The target is a helicase HerA barrel domain-containing protein from Thermoanaerobacteraceae, possibly just one domain of it.

Target sequence: MNQNHIGEVIETSTQKFLCQSIKLNDGPDFGSFVKTTSNDITIYGIVYNVSTMSDDQSRKPVAFGLSEEELKMQQPQIFELMHTYFEVQIIGYKKDRYIGLIPPKPAKIHAFTYPCDESDLKCIRENLNYIKYILNSKTGIEDELIAAAIRNLYSHDSDEKTYLIEVGKELIRLLKNDFDRYVTIKRMCNI

Starting binder sequence: NSAKDKLAEEALEFAKEIIKELKESGYIDEKAADELNEELEEVKEEIKEEDIEDEEEVKEKLLEKMQKVFRKVIKKYGLKISAETIMGMLEFFF

The two are predicted to dock like this:
Amino acid sequence: MNQNHIGEVIETSTQKFLCQSIKLNDGPDFGSFVKTTSNDITIYGIVYNVSTMSDDQSRKPVAFGLSEEELKMQQPQIFELMHTYFEVQIIGYKKDRYIGLIPPKPAKIHAFTYPCDESDLKCIRENLNYIKYILNSKTGIEDELIAAAIRNLYSHDSDEKTYLIEVGKELIRLLKNDFDRYVTIKRMCNI
Amino acid sequence: NSAKDKLAEEALEFAKEIIKELKESGYIDEKAADELNEELEEVKEEIKEEDIEDEEEVKEKLLEKMQKVFRKVIKKYGLKISAETIMGMLEFFF
Repeated sequence: MNQNHIGEVIETSTQKFLCQSIKLNDGPDFGSFVKTTSNDITIYGIVYNVSTMSDDQSRKPVAFGLSEEELKMQQPQIFELMHTYFEVQIIGYKKDRYIGLIPPKPAKIHAFTYPCDESDLKCIRENLNYIKYILNSKTGIEDELIAAAIRNLYSHDSDEKTYLIEVGKELIRLLKNDFDRYVTIKRMCNI
Repeated sequence: NSAKDKLAEEALEFAKEIIKELKESGYIDEKAADELNEELEEVKEEIKEEDIEDEEEVKEKLLEKMQKVFRKVIKKYGLKISAETIMGMLEFFF
């Protein structure tokens, strides 16, 4: 019984899923970790895109030059057609224990999505496979997403130098022929 | 003091892992890797013997000495990777 979901799955696969946010213009942050439970499996992922758009492609809002309060009073119909979505790259799942692998089944349509808590982040941090899945995600922003993931996992684990060392080793292994990319990602971590 | 010694030992351990991965990736051969590891061990011992108590000063001296070792060995063996790239990899530690 969890009352604090942030979204609901509306499109799903074993590699990615799409959520509608419960609040317009209030989706989870880029690079944040989320989870959803289906079939007694908790699926973990990283948010790589958040967008707000009309459900009807022919009915996009017009730029009125009004504040949000003015729009709510003068053009409330715009808010009825607009939704915020977030896209999630899957990085692991948990059944009896955390497994940093692609889950055997996708999330169910309409499953609730929640932010990851500290115990979730600890599991993700301790299994570096998320780096590989982000690198292979084909999002077009893999390097920035890796850096965001590292920033989020490090900031939730006070001053653990061991984590950063293990990340460095894994990046060297995965990027072995592109060490300039390694340095670029390290710089983007800004830590 | 023991905090300085621990920092030097951890820095060397991380540098050795980088050298191992570079060797396994083919960027350096066994002779270059052995010489790097030997010279970096000497850097660790030099830092342990220095009378430095400030953690940031220890880090700065470690980086400086390690960079000199990498530049020397890279030039000696004509290696295809720069000292700057290797030192950039070490930034996760420092």

All structures and substitution effects described here are computed predictions, not measurements.

Q: What happens when the starting binder receives E17->F/E53->S?

A: The candidate is predicted to bind far better and becomes the parent sequence. In the binder's first helix, E17 touches only target K169, whereas F17 also reaches I172 and R173. An aromatic ring can cover both isoleucine and the nonpolar stems of lysine and arginine. Binder loop position 53 has no lasting target contact either way, so F17 is the likelier cause, though it is not tested alone.

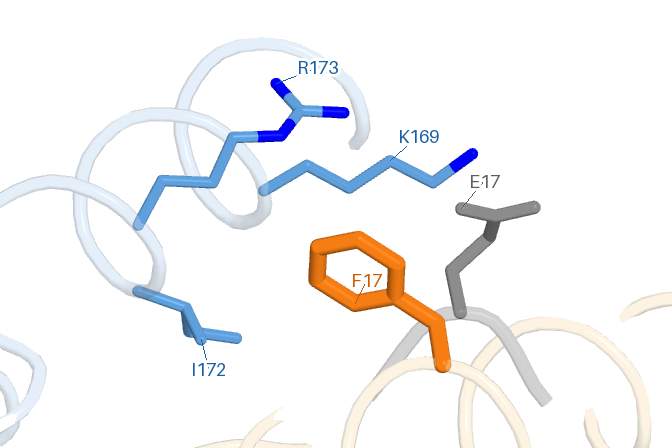
E17->F beside target K169, I172 and R173, with the old side chain gray, the new one orange and target residues blue. Here and below, any dashes link polar atoms that lie close in one sampled model; the description keeps to bonds found in a majority of the models.

Q: How does S25->W/F93->E fare on this parent sequence?

A: It is expected to hurt and is set aside. Binder S25, in the first helix, only grazes the target, while W25 lies against target I172, K176, N177 and F179. In the fourth helix, F93 gives up packing against target K161 and I165, and E93 forms a salt bridge with K186. Binder F14 and I18 also lose contacts. The lost nonpolar packing may outweigh the gains, but either substitution could be responsible.

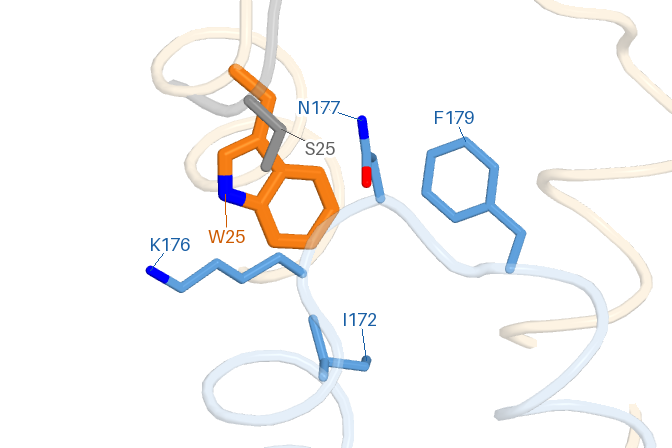
S25->W with target I172, K176, N177 and F179.

Q: What about T85->H, in the binder's fourth helix?

A: Predicted binding is about the same, so the parent sequence stays. Both side chains rest on target F179. Histidine loses threonine's hydrogen bond to target D180, while binder I81 gains contact with F179, perhaps in compensation.

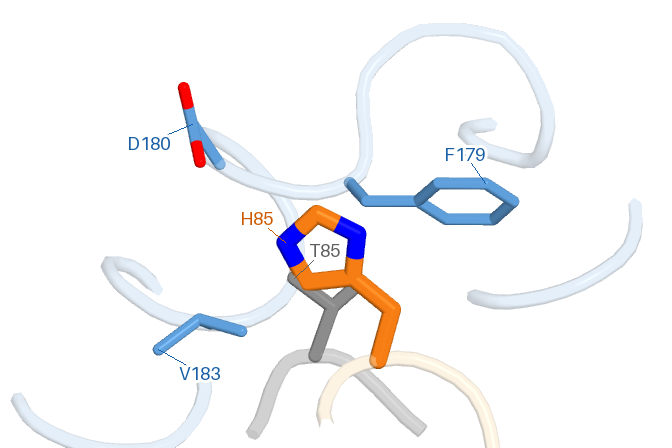
T85->H with target F179, D180 and V183.

Q: What does L7->E/F92->V do?

A: This candidate is predicted to bind worse and is dropped. Binder F92, in the fourth helix, sits among target L164, V167, G168, L171, Y182 and K186, and the smaller valine reaches only L164 and K186. In the first helix, E7 turns leucine's glancing contact with target K161 into a salt bridge. That probably cannot make up for an underfilled hydrophobic pocket.

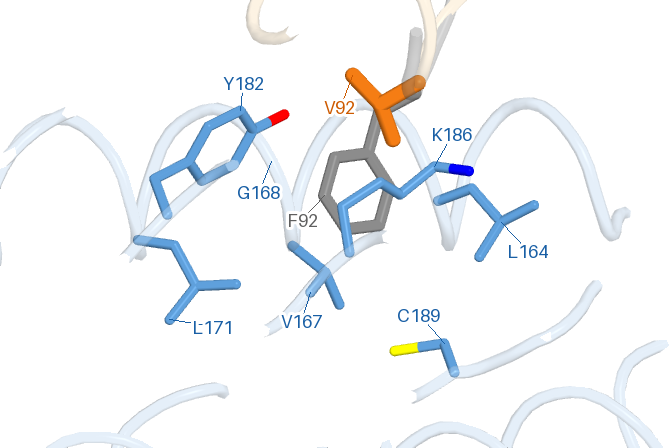
F92->V with target L164, V167, G168, L171, Y182, K186 and C189.

Q: How does the binder respond to F14->W/I81->P?

A: The pair is expected to hurt, and neither substitution is kept. In the first helix, W14 retains phenylalanine's contacts with target I165 and K169 and adds G168 and I172. However, binder I18 loses target I172, E91 loses K186, and M89 loses its backbone hydrogen bond to Y182. The larger ring may displace its neighbours. Proline could also constrain the binder's loop, although position 81 only brushes target F179 before and after.

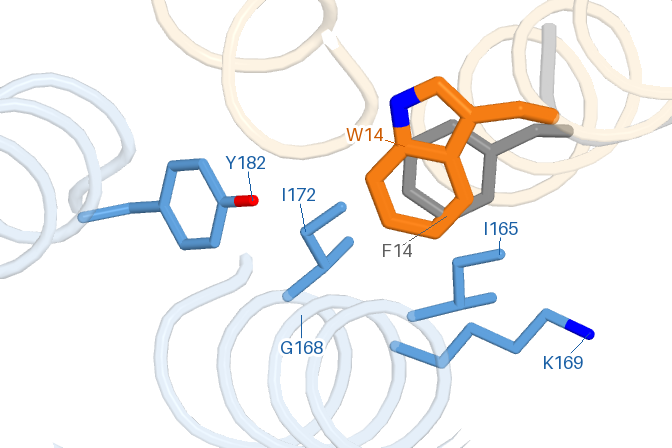
F14->W with target I165, G168, K169, I172 and Y182.

Q: And F14->L/E91->S?

A: Predicted binding is worse, leaving the parent sequence unchanged. Binder L14 keeps target K169 but loses I165, and S91, in the fourth helix, only skims the target K186 that glutamate lay against. Binder F92 and F93 also lose target L164 and K161, respectively. The interface seems to loosen, though this pair alone cannot show which substitution is responsible.

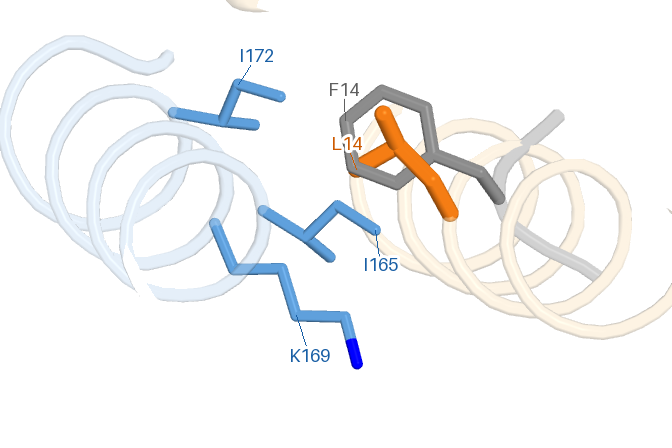
F14->L with target I165, K169 and I172.

Q: What comes of L7->K/F17->L?

A: The candidate is predicted to bind far worse and is discarded. It has no reliable modelled placement, so its contacts are unknown. It removes the binder ring that covers target K169, I172 and R173, and introduces a positive charge where L7 sat near target K161. Both could contribute.

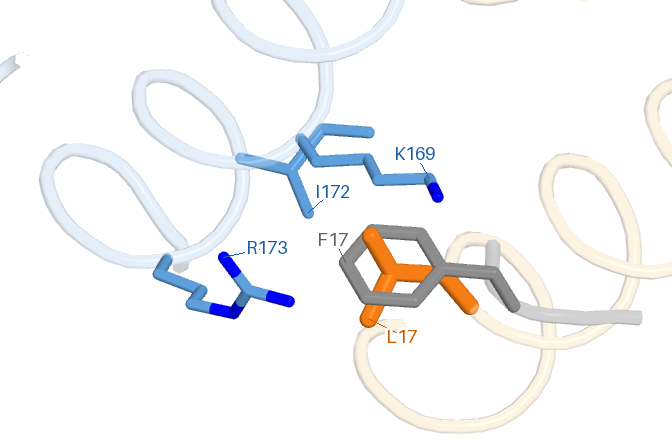
F17->L with target K169, I172 and R173.

Q: How does F17->I/E21->L compare with the parent sequence?

A: It is expected to hurt greatly and is not kept. Again, the binder cannot be placed with confidence. Besides the F17 ring, it loses E21, which in the first helix touches target I172 and forms a salt bridge with K176. Both candidates that replace F17 fare badly, suggesting that an aliphatic side chain is a poor stand-in, but each carries another substitution.

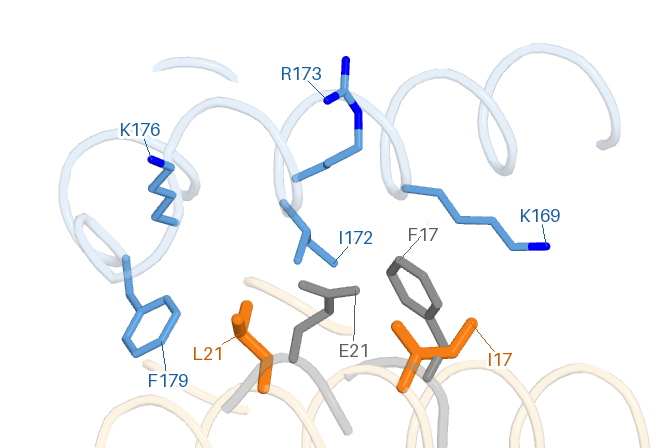
F17->I/E21->L with target K169, I172, R173, K176 and F179.

Q: What does E91->S do by itself?

A: It is predicted to bind better, giving a new parent sequence. Serine contacts target K186, as glutamate did. Binder F14 gains target G168 and I172, and I81 gains F179, while F93 loses K161. The smaller side chain may let the helices settle differently. This result also points to F14->L as the liability in the earlier pairing.

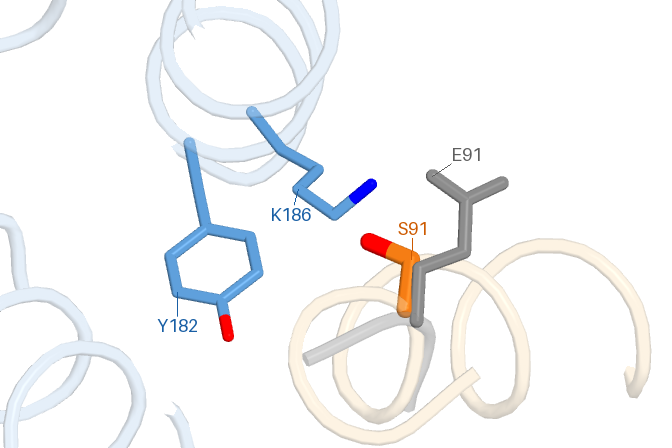
E91->S with target Y182 and K186.

Q: What follows from K59->F/G88->Y?

A: Together they are expected to hurt, so the parent sequence stands. In the binder's third helix, F59 replaces a like-charge approach to target K161 with packing. In the fourth, Y88 lies against target V183, where glycine only grazed Y182 and V183. Both changes look favorable, and the contacts do not explain the result.

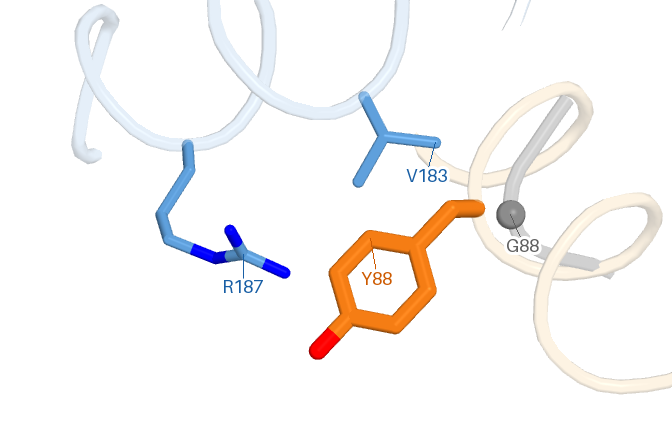
G88->Y with target V183 and R187.

Q: How does F14->Q fare?

A: The candidate is predicted to bind worse and is dropped. Binder F14 spans target I165, G168, K169 and I172, but glutamine merely brushes I165. Binder F93 picks up target K169 and I172, apparently without making up the loss. A flexible polar side chain seems ill suited to this largely nonpolar surface.

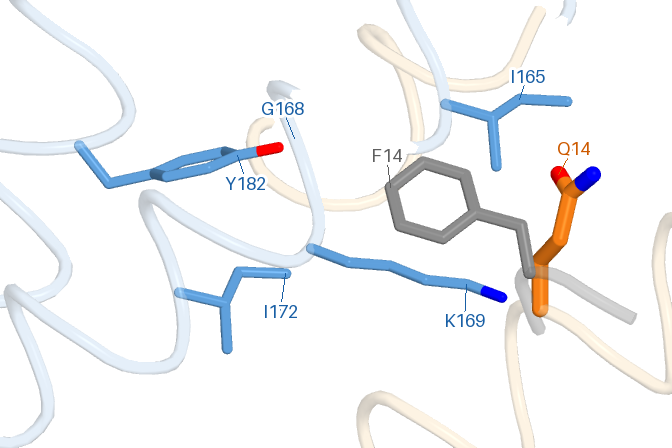
F14->Q with target I165, G168, K169, I172 and Y182.

Q: What is the effect of S25->T?

A: Little change in binding is predicted, and serine stays. Binder S25 hydrogen-bonds to target N177, which threonine only grazes. This bond at the edge of the interface appears to matter little.

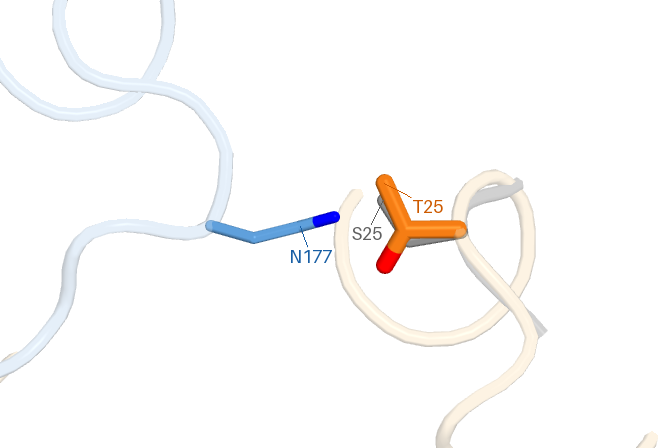
S25->T with target N177.

Q: What about F14->M?

A: It is expected to hurt and is not carried forward. Methionine is hydrophobic, yet it keeps only target K169, losing I165, G168 and I172. Gains elsewhere, including a salt bridge from binder E10 to target K161, do not rescue it. Alongside the other variants here, this suggests that phenylalanine's flat shape and size both matter.

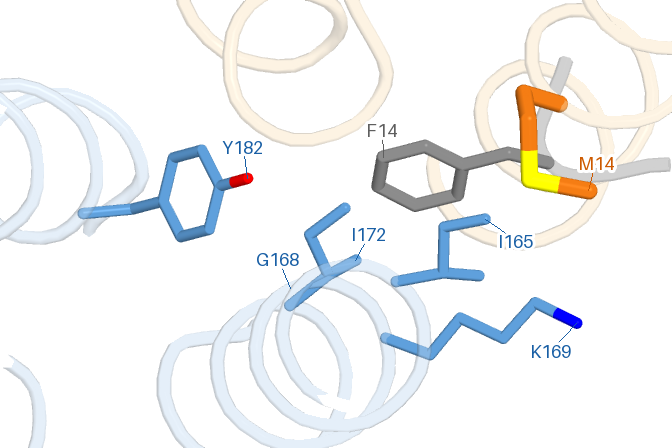
F14->M with target I165, G168, K169, I172 and Y182.

Q: How does the parent sequence take L7->K/F92->M?

A: The result is predicted to bind far worse and is discarded. Binder M92 keeps target Y182 and K186 but loses I150, L164, V167, G168, L171 and C189. Binder K7 brings a like charge close to target K161, and S91 loses K186. A vacated pocket and charge repulsion plausibly add up, though their shares cannot be separated.

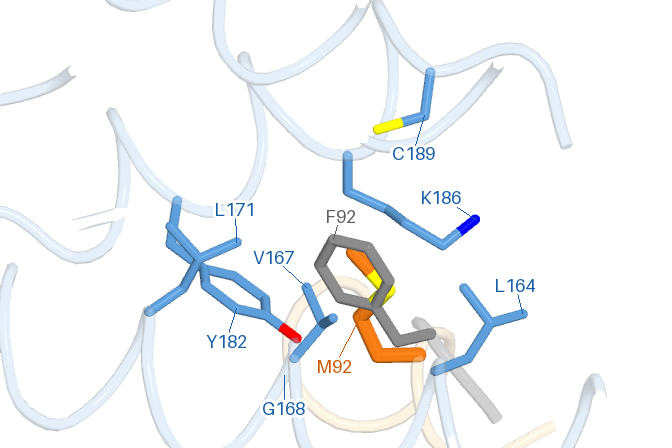
F92->M with target L164, V167, G168, L171, Y182, K186 and C189.

Q: What happens with K6->Y/F93->W?

A: The pair is expected to help and becomes the parent sequence. Binder W93 keeps phenylalanine's packing against target I165 and adds a backbone hydrogen bond with K161. In the first helix, Y6 lightly touches target T162, where lysine had no lasting contact. The contacts suggest W93 contributes more, but neither substitution is tested alone.

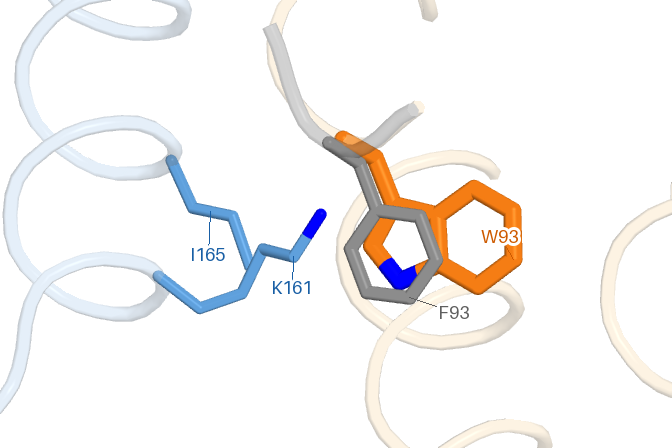
F93->W with target K161 and I165.

The best design overall carries K6->Y/E17->F/E53->S/E91->S/F93->W. It has a confidently modelled interface and is predicted to bind far better than the starting binder.

Final binder sequence: NSAKDYLAEEALEFAKFIIKELKESGYIDEKAADELNEELEEVKEEIKEEDISDEEEVKEKLLEKMQKVFRKVIKKYGLKISAETIMGMLSFWF

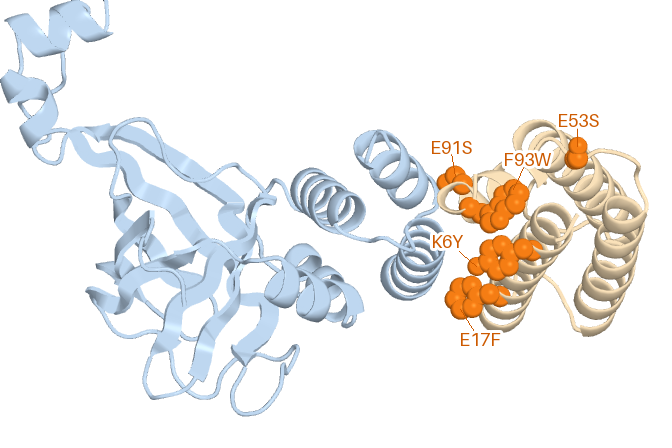
The whole final complex, with the target pale blue, the binder pale orange and side chains that differ from the start as orange spheres.

Against this target, the predictions favor aromatic side chains on the binder's first and fourth helices. F14 covers target I165, G168, K169 and I172, F17 covers K169, I172 and R173, and F92 fills the pocket around L164, V167, L171 and Y182. The evidence is most direct for F14, since the other two change only in paired substitutions. The predictions also favor a large aromatic at binder position 93, against target I165, and serine over glutamate at 91. Binder L22, Y27, I81, T85 and M89 surround target F179 with mostly nonpolar contacts, and positions 25 and 85 tolerate the single substitutions tried.

The predictions argue against aliphatic or polar replacements for the aromatic anchors and, less certainly, against lysine at binder position 7, near target K161. Extra bulk or a new salt bridge does not assure better predicted binding, especially when existing packing is lost.